Mutating a minibinder against ribosomal protein uL4

The target was large ribosomal subunit protein uL4 from Actinomycetota.

Target sequence: MVHGPKPRDYSQRTPKKMIAAALRGALSDRARNGRIHAVTELVTGQTPSTKSAKAFLGTLTERKQVLVVIGRADETGAKSVRNLPGVHILAPDQLNTYDVLRADDVVFSVEALNAYIGANTQQQEVSS

Starting binder: DINLAKFDPDMSEDSAQDLIIMLQAFKNSPEKEEIIEQLKEIAEAFKDNPEIYEDAILAIKRIA

In silico complex, binder last:
């Protein structure tokens, strides 16, 4: 168990850094338990398919609560999973600690995963 | 086909930790040898930071 005490200071200097640290901790916990998955795409082709998406997610996990993180342009993926019970969909910039901790597994598209990493870097540079 | 953001030695500590977490998503990938190599690069670059170094080493052990 690597969960050391988290700093709860009153500096107020970087609320975004405190939020990002909490999210990172939640994602790290899921990764340690093998609950984070990266996929190139949820459904092949341009036609939404709930059946294909359900079968594919079932190969990644048998647990019920799945957070799916995909880019906003991936309408086929979103339409394919949004009606599945237990699936919650986020864009990478909407990722948050509550939804990660609620989920049993987190499934990123590789594109969304790259966007998450890049947005954190760009966000810090732009705000300076 | 792992077009993942690559480790950059100038990454902040926060970005490196994010990358360590995300690389573990590929533990069952046929490309995991490339993933392990990136984790080794992170460990080497942050060997003077025990938290990041240990996180990278532990991630390698979980994947291998």
């Amino acid at each position: 168990m690597v969960h050391g005490p988290k700093p709860r200071d009153y500096s107020q200097r970087t609320p975004k850094k405190m939020i990002a640290a909490a999210l990172r901790g939640a994602l790290s916990d899921r990764a340690r338990n093998g609950r984070i998955h990266a996929v190139t795409e949820l459904v092949t082709g341009q036609t939404p398919s709930t059946k294909s998406a359900k079968a594919f997610l079932g190969t990644l996990t048998e647990r019920k609560q799945v957070l799916v993180v995909i880019g906003r342009a991936d309408e086929t993926g979103a339409k394919s999973v949004r009606n599945l019970p237990g699936v919650h969909i986020l864009a990478p910039d909407q990722l948050n600690t509550y939804d990660v901790l609620r989920a049993d597994d987190v499934v990123f598209s590789v594109e969304a995963l790259n966007a998450y990493i890049g947005a954190n870097t760009q966000q810090q540079e732009v705000s300076s | 086909d792992i077009n993942l953001a690559k480790f950059d030695p100038d990454m902040s500590e926060d970005s490196a930790q994010d990358l360590i977490i995300m690389l573990q998503a590929f533990k069952n990938s046929p490309e995991k040898e490339e993933i392990i190599e990136q984790l080794k690069e992170i460990a080497e670059a942050f060997k003077d930071n025990p938290e990041i170094y240990e996180d990278a080493i532990l991630a390698i052990k979980r994947i291998a």

Every structure and outcome here came from computation, and none was measured in an experiment.

Round 1 tried D1N/L4W, and predicted affinity stayed about the same. Binder position 1 had no lasting contact with the target as either residue. L4, in the same loop, had only grazed the target's V110, N114 and I117, and tryptophan found no steady contact there, so there was apparently little to lose. The starting sequence remained the working design.

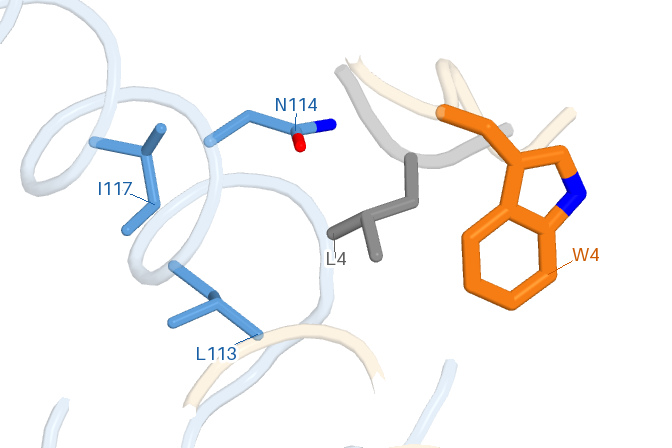
L4W near target L113, N114 and I117, with the old side chain in gray, the new one in orange and target residues in blue. In every panel, a dashed line is a polar contact in that particular model; the text counts only contacts that most of the models share.

Round 2, Q17E/R62H, was disfavored by the calculation. Q17 in the binder's first helix had rested against target R24, and R62 in its third helix against target R32, despite their like charges. Glutamate beside an arginine sounds attractive, but the variant could not be placed reliably on the target, so its contacts could not explain the result. Neither mutation was kept.

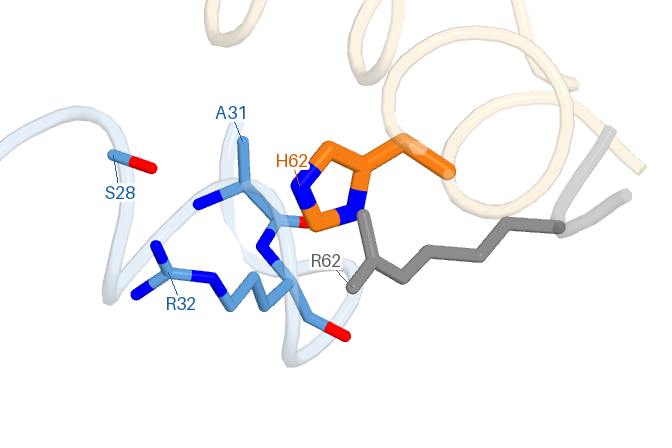
R62H, laid onto the earlier design's pose, near target S28, A31 and R32.

In round 3, D14Y was predicted to weaken binding greatly. D14, in the first helix, had lain against target R24, forming a salt bridge and a backbone hydrogen bond with it. Tyrosine has no negative charge to pair with arginine, which is a plausible cause, although the modelled binding position was uncertain. D14 stayed.

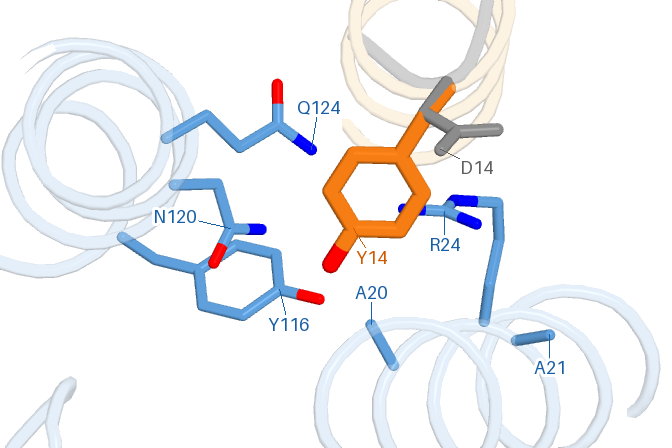
D14Y, laid onto the earlier design's pose, with target R24, Y116, N120 and Q124 among its surroundings.

Round 4 brought D10N/F26Y, which outperformed the working design in silico. Binder loop position 10 made no steady contact before or after. At the end of the first helix, Y26 sat on the same hydrophobic target residues as F26 had: A38, V110 and L113. Elsewhere, binder D18 gained contact with target I117 and binder I21 lost contact with target R24, but round 1 had shown those same shifts without benefit. The contacts left the gain unexplained, and both mutations went into the working design.

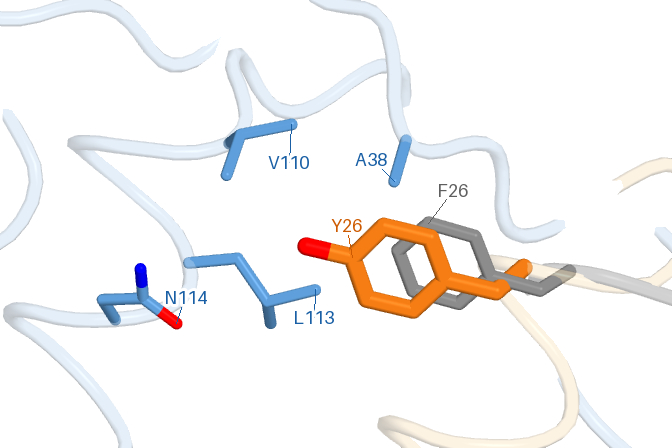
F26Y beside target A38, V110, L113 and N114.

With D14P in round 5, predicted affinity was far lower. Proline, like tyrosine, cannot form the salt bridge to target R24, and it can also distort a helix. Again no trustworthy pose emerged, so the reason is an inference, but the lost charge was common to both replacements. The mutation was dropped.

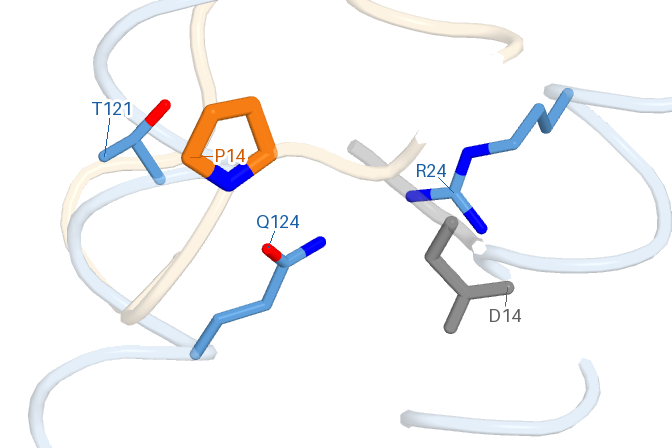
D14P, laid onto the earlier design's pose, near target R24, T121 and Q124.

Round 6 tested Q24M/K27S and left predicted binding essentially unchanged. Methionine at binder position 24 leaned on target A31 just as glutamine had. K27, in the following loop, had hydrogen-bonded to target H37 and the backbone of I36, and the shorter serine kept neither bond. Those bonds may have been worth little, unless the methionine made up for them. The working design stayed as it was.

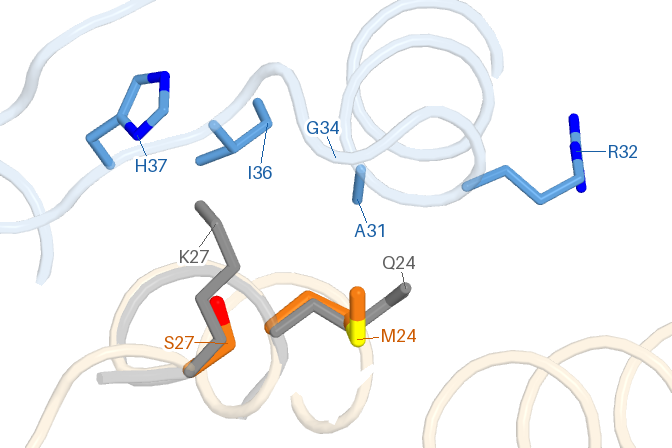
Q24M and K27S with target A31, R32, G34, I36 and H37.

The calculation favored round 7's A5M. Alanine in the binder's opening loop had hardly reached target I117, whereas methionine packed against it. A longer, flexible, nonpolar side chain suits an exposed isoleucine, and covering that surface probably accounted for the gain. M5 was carried forward.

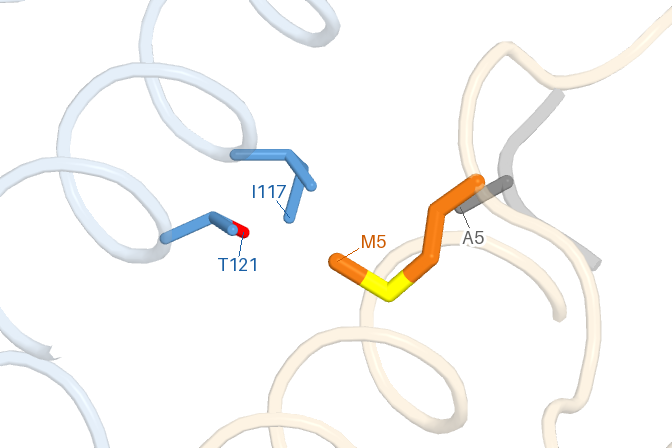
A5M next to target I117 and T121.

Round 8, M22Y, was predicted to strengthen binding. In the working design, M22 in the first helix touched target L113, while the tyrosine spanned both L113 and I117. Its broad ring likely covered this hydrophobic face of the target helix better. Binder D18 also gained a hydrogen bond to target Y116, and binder S15 lost one to target Q124. Y22 joined the working design.

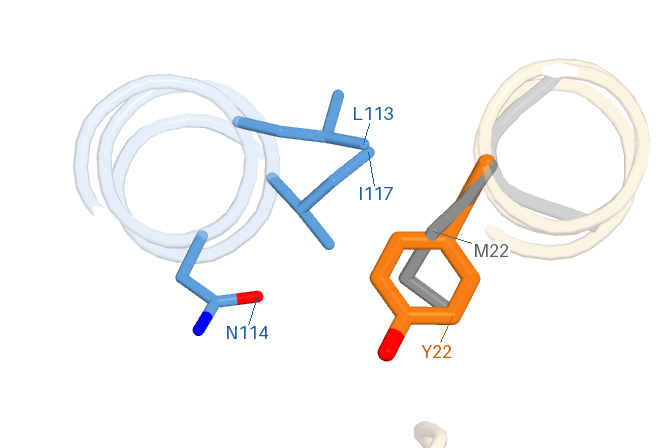
M22Y against target L113, N114 and I117.

I2H/I21L underperformed in silico in round 9. Binder I2 had only brushed target T40 and V110, and histidine made no steady contact. In the first helix, I21 had packed against target L27 and S28, whereas leucine kept L27 and exchanged S28 for I36. Binder Y22 also lost target I117, and binder D18 its bond to target Y116. The differently branched side chain may have disturbed its neighbors' fit, though I2H could have contributed. Both were discarded.

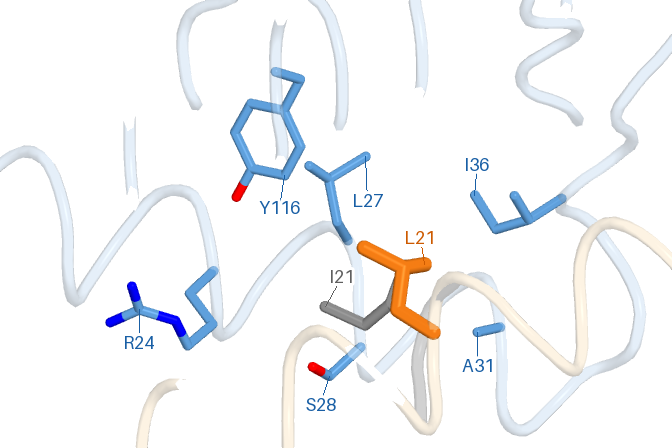
I21L among target R24, L27, S28, A31, I36 and Y116.

Round 10 paired A25V/D55Q, and predicted affinity fell sharply. Binder A25 had nestled against target I36, H37 and A38, close enough for a backbone-to-backbone hydrogen bond with A38. Valine reached target L113 but lost H37 and that bond, and the binder shifted on the target. In the third helix, D55 had formed a salt bridge with target R32, while neutral glutamine merely skimmed target S28. Crowding at the strand, the missing charge or both could have been responsible, and neither mutation was retained.

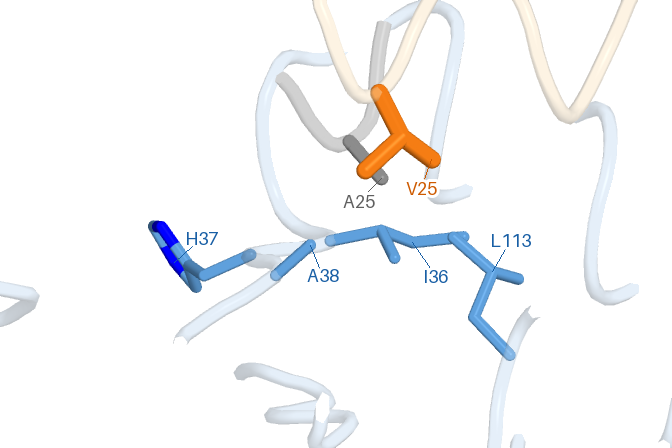
A25V beside target I36, H37, A38 and L113.

Round 11's R62F was strongly disfavored by the calculation. Binder R62 had by then been lying against target R32 and N33 and hydrogen-bonding to the backbone of R32. A phenylalanine side chain cannot donate that bond, and a ring may fit this polar spot poorly, as the histidine in round 2 might have. With the variant's placement in doubt, that remained a guess. R62 was left in place.

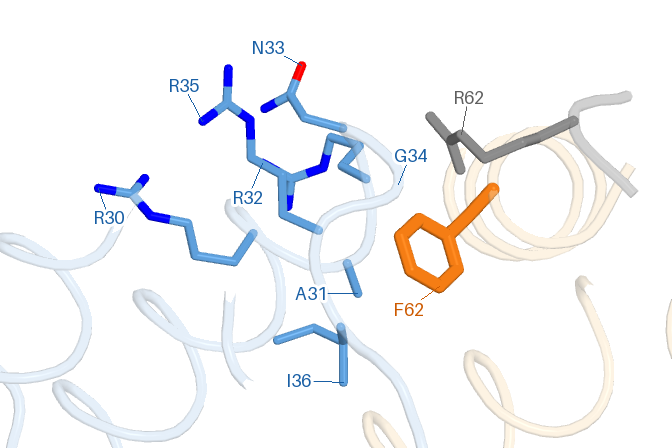
R62F, laid onto the earlier design's pose, alongside target R30 through I36.

In round 12, Q17L/R62N gave higher predicted affinity. Binder L17 lay against target R24 as glutamine had, and leucine can pack well on the nonpolar stem of an arginine. Binder N62 gave up the packing on target R32 and N33 but preserved the hydrogen bond to the R32 backbone, without bringing a positive charge near that arginine. Binder S12 and S15 also gained hydrogen bonds to target Q124. The credit could not be divided, and both mutations entered the working design.

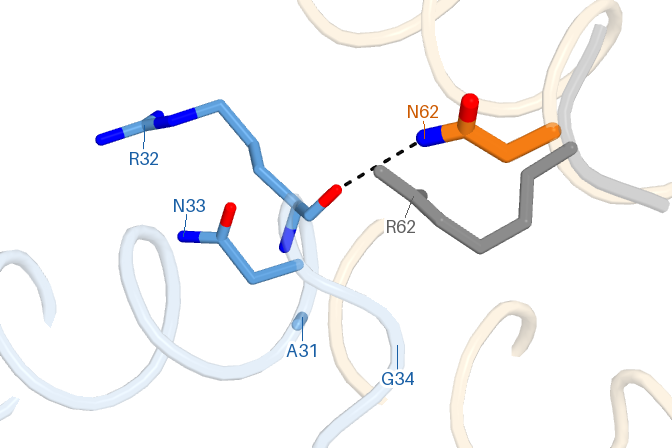
R62N near target A31, R32, N33 and G34.

Round 13, N49D/N62R, was predicted to weaken binding. Binder loop position 49 had no steady contact in either form. The restored arginine moved its hydrogen bond from the backbone of target R32 to that of N33, against which it also packed. This supported a preference for a small neutral amide at 62, although the added charge at 49 could have mattered too. The pair was not adopted.

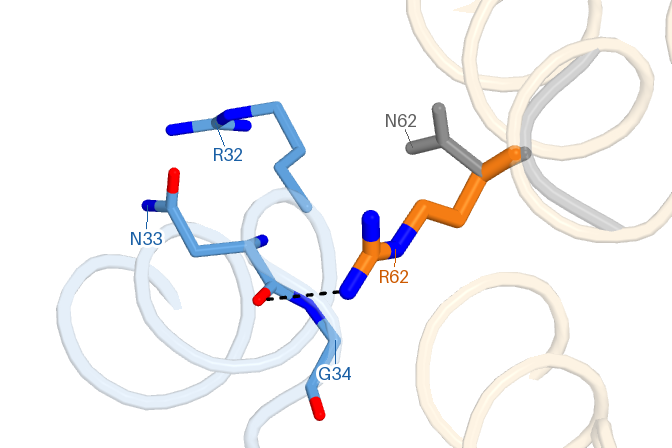
N62R with target R32, N33 and G34.

M5W/Y22I, in round 14, underperformed by a wide margin in silico. Tryptophan at binder position 5 lost methionine's contact with target I117 and only grazed target N114. Binder I22 still touched target L113 and I117, but the binder moved, losing the hydrogen bonds from S12 and S15 to target Q124 and the backbone bond between D14 and target R24. Side-chain shape on this patch seemed to matter beyond hydrophobicity alone. M5 and Y22 stayed.

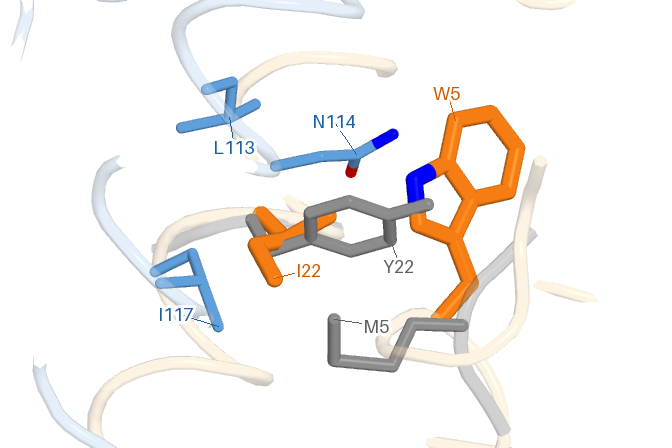
Y22I and M5W near target L113, N114 and I117.

For round 15's D14Y/Y26I, predicted affinity was much lower. Binder Y14 kept the packing and backbone hydrogen bond with target R24 and also reached Q124, but the salt bridge was gone. The shorter binder I26 lost target V110 and scarcely met A38. D14Y alone had caused a large drop in round 3, so it may explain this one without any help from Y26I. Both were set aside.

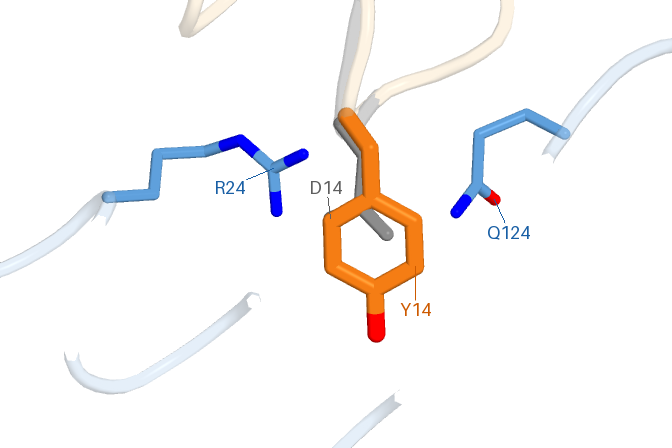
D14Y beside target R24 and Q124.

Round 16 tried S12D/Y26R, with no appreciable change in predicted binding. Aspartate at binder loop position 12 lost serine's hydrogen bond to target Q124. Binder R26 packed on target A38 and V110 as tyrosine had, suggesting that a long side chain could stand in for the ring. Binder A25 lost its packing on target A38, and K27 its contacts with target G34, as in round 15, so those losses probably did not drive that earlier drop. The working design was unchanged.

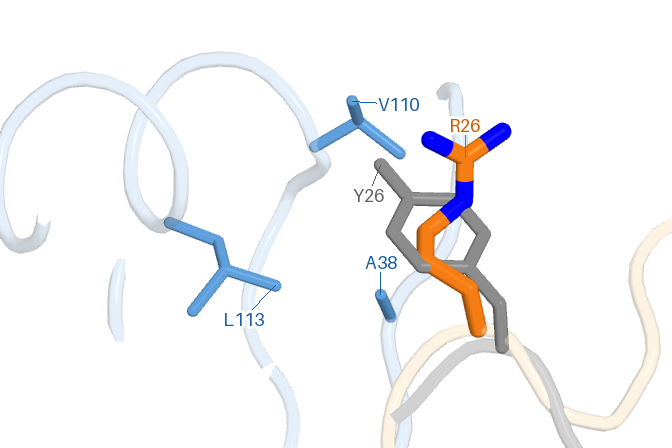
Y26R against target A38, V110 and L113.

The best design overall was the one from round 12, carrying A5M/D10N/Q17L/M22Y/F26Y/R62N. It far outperformed the starting binder in silico, and its interface was modelled with confidence.

Final binder: DINLMKFDPNMSEDSALDLIIYLQAYKNSPEKEEIIEQLKEIAEAFKDNPEIYEDAILAIKNIA

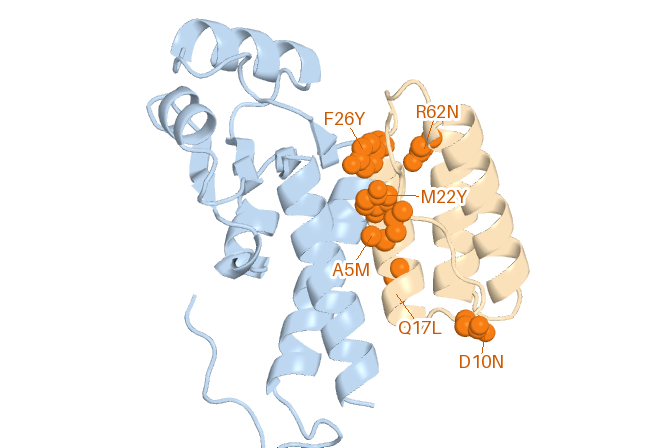
The whole final complex, with the target in pale blue, the binder in pale orange and the side chains that differ from the start as orange spheres.

For this target, the predictions favor an acidic binder residue facing target R24. Every replacement of D14 came with a large loss, and binder D18 shared that arginine, though it was never mutated. They also favor covering the target's hydrophobic L113 and I117 with binder M5 and Y22, each supported by a single mutation, and avoiding the tryptophan and isoleucine pair at those positions.

On evidence mostly from paired mutations, the predictions favor binder L17 against target R24, I21 against target L27 and S28, a small A25 against the target's I36 to A38 strand, and a side chain at 26 long enough to reach target V110. Around target R32, they favor an acidic binder D55 and a small, neutral hydrogen-bond donor such as N62. The things to avoid are losing the salt bridges, adding bulk at binder position 25, and placing a ring or, less certainly, a positive charge at 62.